Biochemist: The target is an M23 family metallopeptidase from Corynebacterium: MRFSTFLRSTLAALALSAFGISPAAAWVDPSTGSRQPSSVGRPADIPQQNWKPGHRGVDLRLRVGDPVLAAGDGVVAFVGSVAGTPVVAVDHAGGIRTTYQPVRSGLKLGDDVLEGQEIGALAHAPAGFSGSHVGLHWGALIAKDTYIDPLTLLEPPRIRLKPLVPDATPADAPGRRRA

The starting minibinder is: MEESEEERRYREARRDLEAAREERRSNPAIRGMSEEEVLRIYYEILLGASEGEGIAAAARAFEEFLRELRQ

Predicted starting complex, target first:
């Protein structure tokens, strides 16, 4: 009788579903839909103080007219123009907001979007947009006025079975960078 | 004759935030949002795309706008 083996496997699957345990949130690069970072034109440079200059997102190489994808499941929080630049913002689980510019979109405030779903097309950047930059600016906030490098969303979750002491940053490190 | 960099950035930030109020009036996608929520999103996007000086000036301009709006 193989009934006990089947029951154990079934109970494990049902228990995970009953507790609402989902796989870790999945994120994709909004220019390619890949879980791996695409071609970065300009990396993030996020200062610790919100009053200092920097680059609160990444610029990803993409051509005008190419589709721009939602980096994760969410709800459209904004769609419109900001200082002449068309912008989309999406709210995700965990209090995360992502932003995409310049992006022309037909979405509406409150629309649901899925990871990898086309949310618009890369538009022409007006003269004031980051000066000489071209491509997609992708930003991520984890709280009001708290920016992170959105490429960190693409990193696999780290399992911490040891003390949570991150590696010390070497002296003179200017901040987070990716090669 | 010599306007400080911070004063110039403040004027620019005020102008950009006033443009957000105009955008709300003319954009049906956001017409149903409160003016405060539109201004907050506008500020978050401007701050996120800013590379240069004027971040503190933008924050001051935004706080002043919110205070005016709530009166």
């Amino acid at each position: 009788m193989r009934f006990s083996t089947f029951l154990r496997s079934t109970l494990a699957a049902l228990a995970l579903s009953a507790f609402g345990i989902s796989p870790a949130a999945a994120w994709v690069d909004p220019s390619t839909g890949s879980r791996q970072p695409s071609s970065v034109g300009r990396p993030a440079d996020i200062p610790q103080q919100n009053w200092k200059p920097g680059h609160r997102g990444v610029d990803l190489r993409l051509r005008v007219g190419d589709p721009v994808l939602a980096a994760g499941d969410g709800v459209v929080a904004f769609v419109g123009s900001v200082a002449g630049t068309p912008v989309v913002a999406v709210d995700h689980a965990g209090g995360i907001r992502t932003t995409y510019q310049p992006v022309r979109s037909g979405l509406k405030l409150g629309d649901d979007v899925l990871e990898g779903q086309e949310i618009g097309a890369l538009a022409h950047a007006p003269a004031g947009f980051s000066g000489s930059h071209v491509g997609l600016h992708w930003g991520a906030l984890i709280a009001k006025d708290t920016y992170i490098d959105p490429l960190t969303l693409l990193e696999p979750p780290r399992i911490r079975l040891k003390p949570l002491v991150p590696d010390a940053t070497p002296a003179d490190a200017p901040g987070r960078r990716r090669a | 004759m010599e306007e400080s960099e911070e004063e110039r950035r403040y004027r620019e930030a005020r102008r950009d935030l006033e443009a957000a109020r105009e955008e709300r009036r003319s954009n049906p996608a956001i017409r149903g949002m409160s003016e405060e929520e539109v201004l907050r999103i506008y500020y978050e996007i401007l701050l996120g795309a800013s590379e240069g000086e004027g971040i503190a000036a933008a924050a001051r301009a935004f706080e002043e706008f919110l205070r005016e709006l709530r009166q």

Structural biologist: All structures and binding changes here are computational predictions, unconfirmed by measurement.

Biochemist: The first step mutates the binder with N27->I in a loop and G48->Y in helix 2. N27 grazes target G80, and G48 grazes target R56, H137 and Y147. Is the variant expected to keep, gain or lose binding?

Structural biologist: It is likely to lose binding, and no reliable pose emerges. Tyrosine may crowd a spot where glycine fits, though either mutation could be responsible. The start remains the running best.

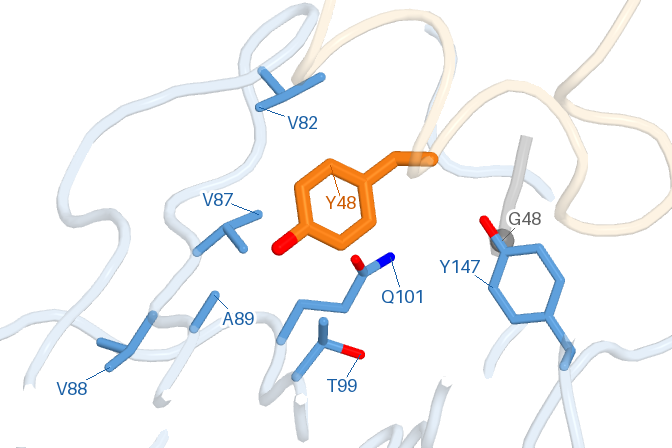
G48->Y near target T99, Q101 and Y147, with the old side chain gray, the new one orange and target residues blue. Dashes in these pictures mark polar contacts in a single prediction; the description keeps to bonds found in a majority of the models.

Biochemist: In helix 2, I41 rests on target F78, while A49 brushes target Q101 and S130. Does I41->L with A49->T improve or worsen binding?

Structural biologist: It worsens predicted binding, so the pair is dropped. The placement is uncertain, but leucine's different branching might fit F78 less well.

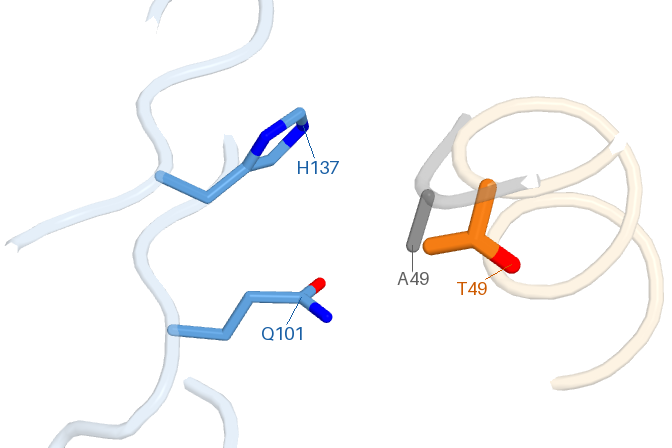
A49->T, overlaid on the earlier pose, beside target Q101 and H137.

Biochemist: Could G48->S with A49->T, at those two lightly touching positions, weaken the interaction?

Structural biologist: Unlikely; it is predicted to strengthen it, and this becomes the running best. S48 hydrogen-bonds to target Q101 and, backbone to backbone, to R56. T49 lies against target Q101, H133 and H137, with a backbone hydrogen bond to H133. Elsewhere, binder A29 gains contacts with target K108 and L109, and binder M33 with target F78. Small hydroxyl side chains seem to suit the polar patch around Q101, though this step cannot divide the credit.

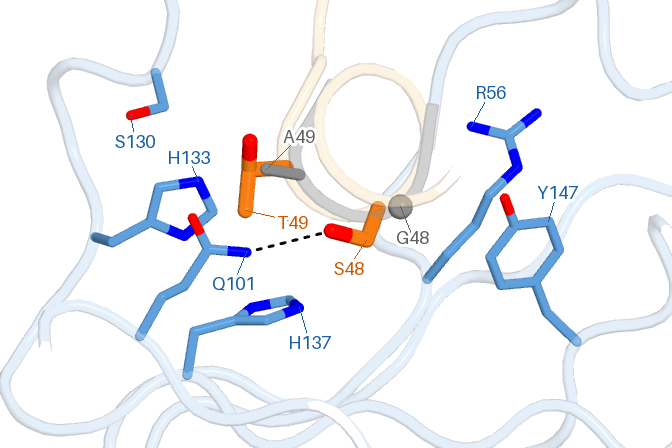
G48->S and A49->T among target R56, Q101, H133 and H137.

Biochemist: I41 now contacts target F78 and R97, and I55 in helix 3 meets target W51, K52 and P53. I41->K with I55->Q would impair recognition. True?

Structural biologist: True, and severely, in the prediction. No dependable pose remains, plausibly because both mutations put polar groups against aromatic surfaces.

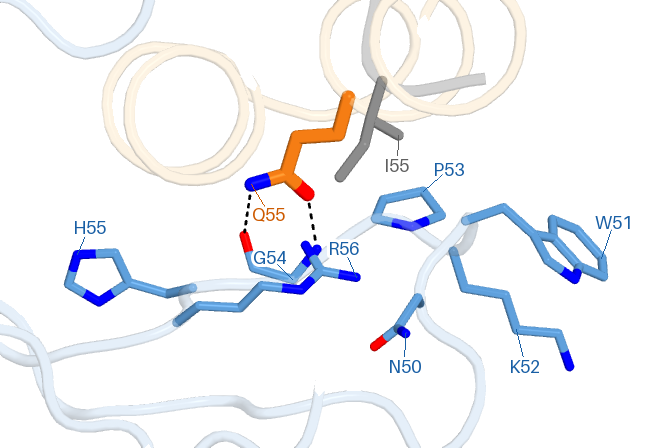
I55->Q beside target W51, K52 and P53.

Biochemist: Y42, also in helix 2, leans on target V82 and hydrogen-bonds to the backbone of A83. With I41->V next door and Y42->I, does the binder hold on more tightly?

Structural biologist: Seemingly not; its modelled grip loosens sharply, with no clear docking position. Shortening one side chain and removing its neighbor's ring may leave the hydrophobic patch at F78 and V82 poorly covered.

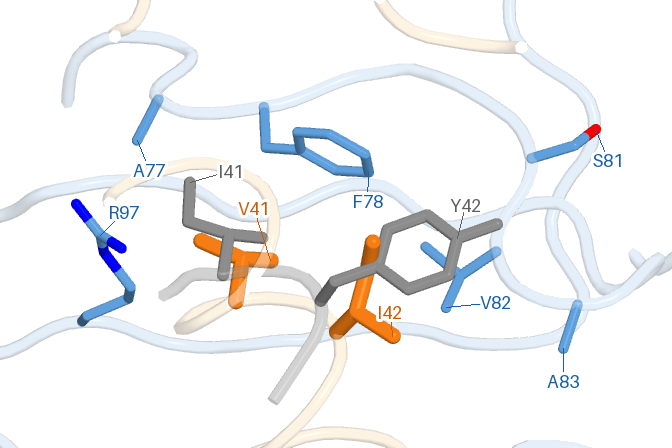
I41->V and Y42->I near target F78, V82, A83 and R97.

Biochemist: Y43 in helix 2 skims target Y147. E51, in the following loop, forms a salt bridge with target R42 and a hydrogen bond to S132. Should Y43->T with E51->A keep, gain or lose binding?

Structural biologist: It is expected to lose binding. The new contacts are uncertain, but alanine cannot supply the salt bridge, and threonine may also unsettle the helix.

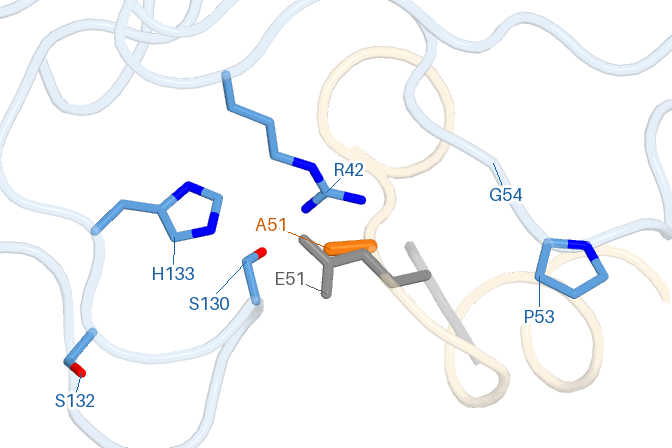
E51->A near target R42 and S132.

Biochemist: S48 has those hydrogen bonds to target Q101 and R56. Can you tell me whether S48->Y alone improves or worsens binding?

Structural biologist: It greatly worsens predicted binding, leaving no trustworthy pose. Both variants with tyrosine here fare poorly, which suggests there is too little room for a ring.

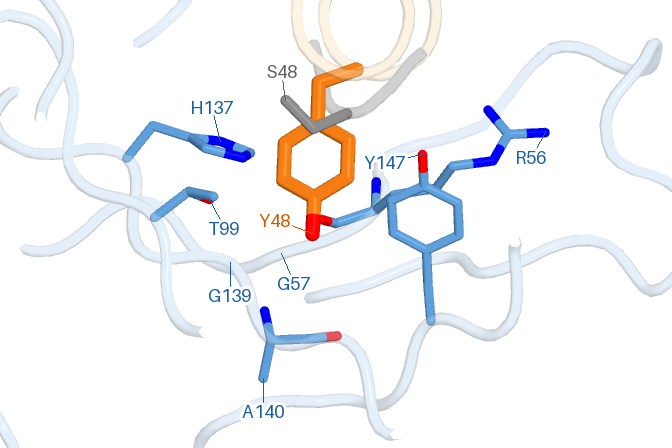
S48->Y, overlaid on the earlier pose, among target R56, T99, H137 and Y147.

Biochemist: L47 in helix 2 touches target N50 and Y147, with a backbone hydrogen bond to R56. Could L47->W, together with E51->I at the salt bridge, weaken the interaction?

Structural biologist: Yes, the predicted weakening is large, and the binder has no convincing placement. Tryptophan may be too bulky, while isoleucine removes the charge that complements target R42.

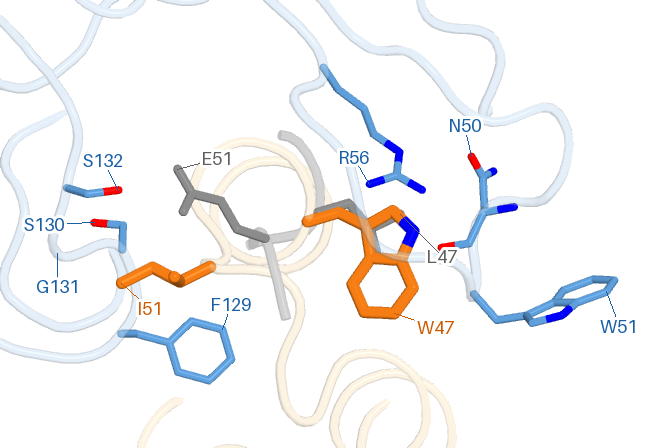
L47->W and E51->I, overlaid on the earlier pose, near target N50, W51, R56 and S132.

Biochemist: E44 in helix 2 forms a salt bridge with target R97, contacts L141 and makes a backbone hydrogen bond to Y147. Is it true that E44->R would impair recognition?

Structural biologist: True; computed recognition suffers badly. With no firm pose I can only infer why, but reversing the charge would set one arginine against another.

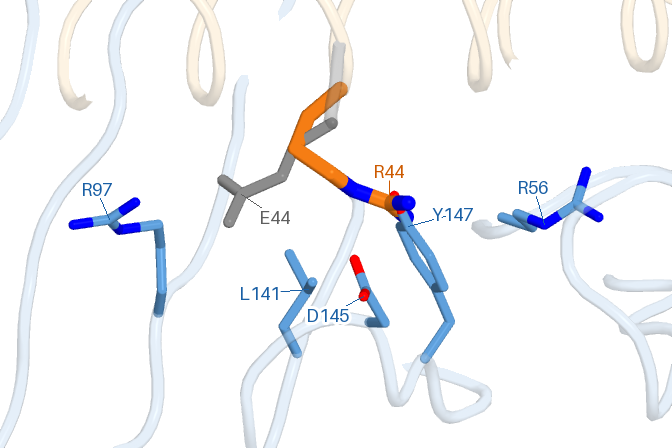
E44->R, overlaid on the earlier pose, beside target R97, L141 and Y147.

Biochemist: With E44->W replacing that same partner of target R97, does the binder hold on more tightly?

Structural biologist: Seemingly not; the predicted grip is far looser and the pose unresolved. Tryptophan is neutral, so repulsion alone cannot explain both losses. Losing the carboxylate or adding bulk could.

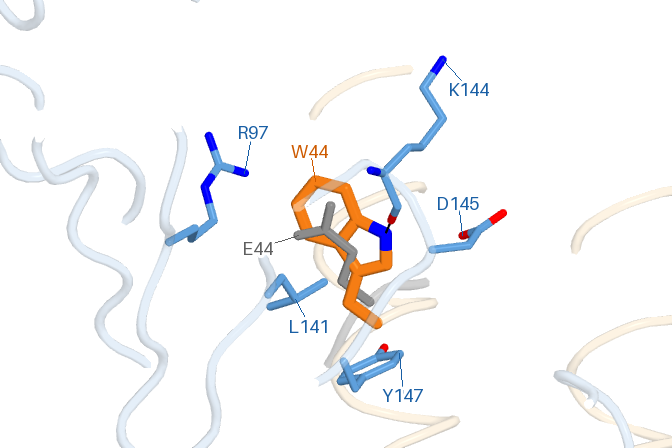
E44->W near target R97, L141 and Y147.

Biochemist: E44->Y with E51->D alters the partners of both target R97 and R42. Is binding expected to be kept, gained or lost?

Structural biologist: Lost, by a wide predicted margin, with no reliable complex. Position 44 again trades its charge for bulk, and the shorter aspartate may struggle to reach R42.

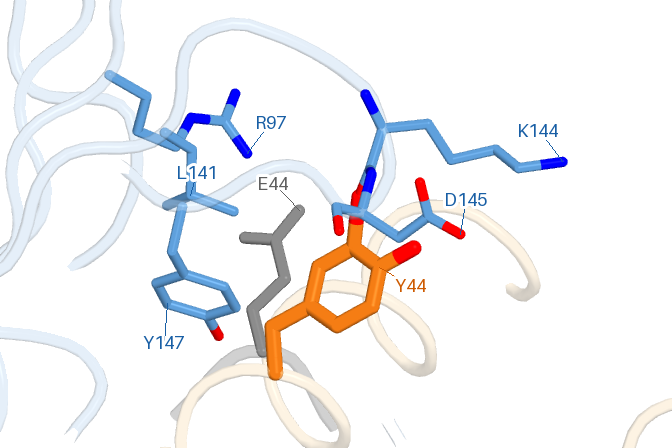
E44->Y beside target R97, L141 and Y147.

Biochemist: A20 in helix 1 has no lasting target contact, while the S48 side chain bonds to target Q101. Does A20->G with S48->G improve or worsen binding?

Structural biologist: It worsens it in the prediction, and the pose becomes uncertain. That fits a useful role for the serine hydroxyl, although glycine could also destabilize either helix. The running best still carries only G48->S and A49->T.

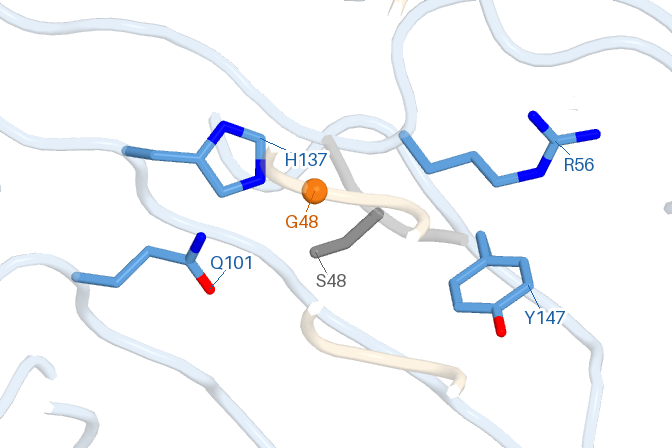
S48->G near target R56, Q101, H137 and Y147.

Biochemist: T49 sits against target Q101, H133 and H137. Could T49->Q weaken the interaction?

Structural biologist: Unlikely; it is predicted to strengthen it greatly, giving a new running best. Q49 hydrogen-bonds to target Q101 and the backbone of V82, touches F129 and keeps the backbone bond to H133. The longer amide side chain probably reaches partners that threonine cannot. That apparently outweighs losing the backbone bonds from binder L47 and S48 to target R56, and binder D16's contact with target A83.

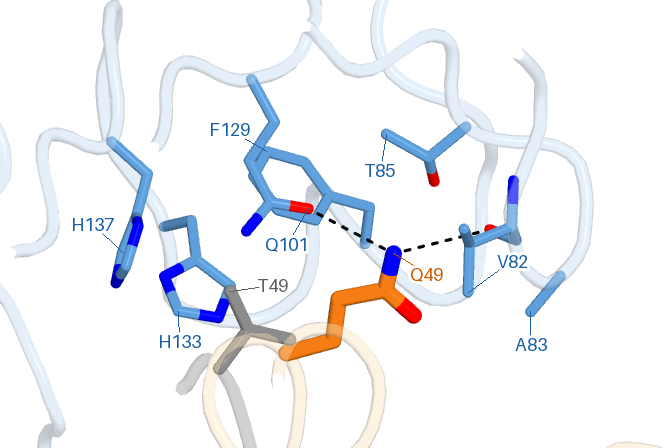
T49->Q among target V82, Q101, F129 and H133.

Biochemist: Loop residue I30 rests on target F78. Y42 contacts target V82 and now bonds to the backbone of S81. I30->M with Y42->Q would impair recognition. True?

Structural biologist: True as modelled, so neither is kept. M30 only brushes target L109, and Q42 still meets V82 but loses the hydrogen bond. Binder N27 loses its bond to the backbone of target V79, and binder A29 lets go of target K108 and L109. Poorer hydrophobic packing may be loosening that loop.

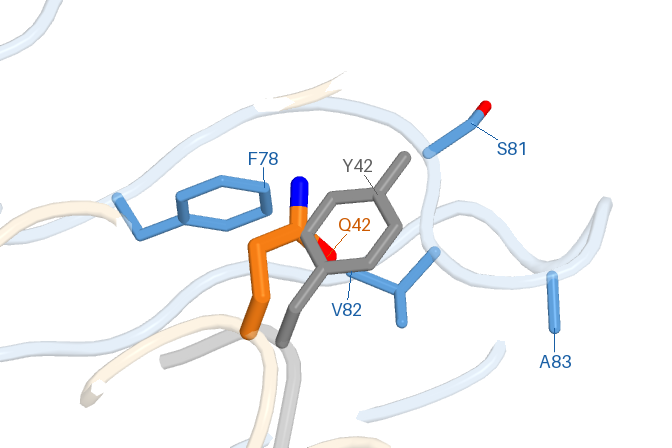
Y42->Q near target F78, S81 and V82.

Biochemist: A19 in helix 1 makes no consistent contact, and Y42 lies by target S81 and V82. Does a variant with A19->E and Y42->F hold on more tightly?

Structural biologist: Seemingly yes; predicted binding improves, and both join the running best. F42 gives up the hydrogen bond but nestles against target F78 and V82, while E19 just grazes target A83. Binder E23 and I55 gain packing against target S81 and R56, respectively. The ring may matter more than its hydroxyl, though neither mutation is tested alone.

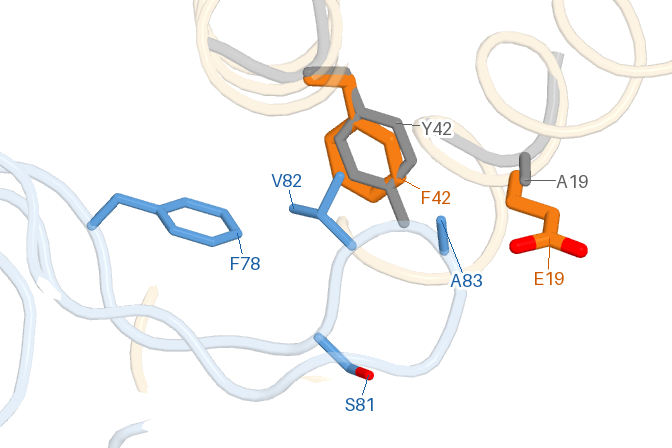
Y42->F and A19->E near target F78, S81, V82 and A83.

Biochemist: I41 still contacts target F78 and R97, and A56 in helix 3 lightly touches target W51. Should I41->Y with A56->L keep, gain or lose binding?

Structural biologist: A large loss is predicted, without a credible pose, so the pair is dropped. Both side chains grow, and either might crowd the interface.

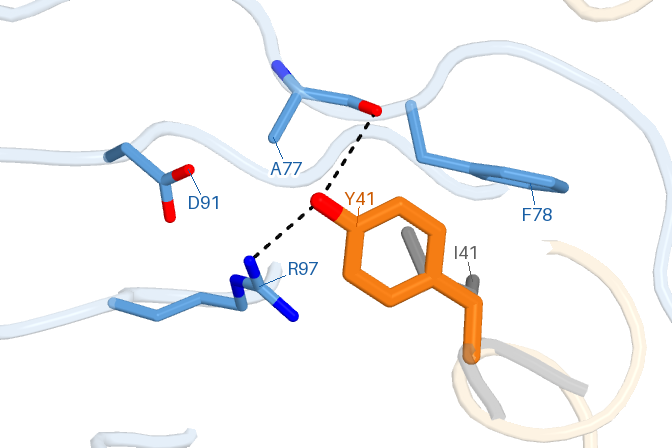
I41->Y among target A77, F78, D91 and R97.

Biochemist: Which design is best overall?

Structural biologist: The one carrying A19->E, Y42->F, G48->S and A49->Q. It is predicted to bind far better than the start, with a confidently modelled interface: MEESEEERRYREARRDLEEAREERRSNPAIRGMSEEEVLRIFYEILLSQSEGEGIAAAARAFEEFLRELRQ

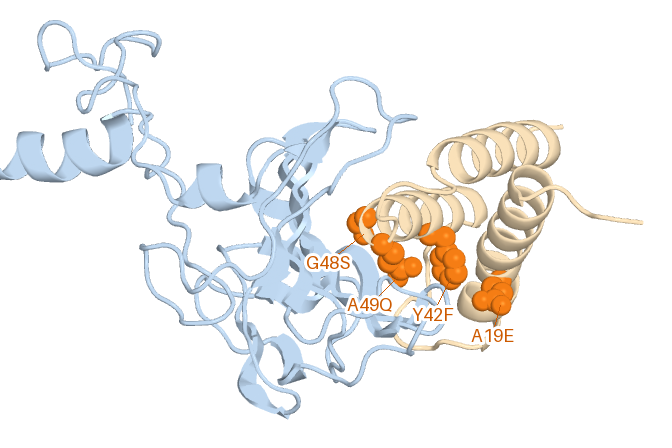
The final complex, target pale blue and binder pale orange, with side chains that differ from the start as orange spheres.

Biochemist: What does this target want from a binder?

Structural biologist: The predictions favor an interface built around helix 2. Binder I41, F42, I45 and L46, helped by loop residues I30 and M33, cover the target's hydrophobic patch around F78 and V82. At target Q101 they favor polar partners: a small serine at binder position 48 and a longer glutamine at 49, the clearest single gain. Binder E44 and E51 pair with target R97 and R42, while binder L47 and I55 supply nonpolar contacts to target Y147 and W51.

They argue against tyrosine at 48 and against trading E44 for a positive or aromatic residue. Every variant altering binder I41 or E51 also fares worse, but always alongside another mutation, so the case for preserving those two is less certain.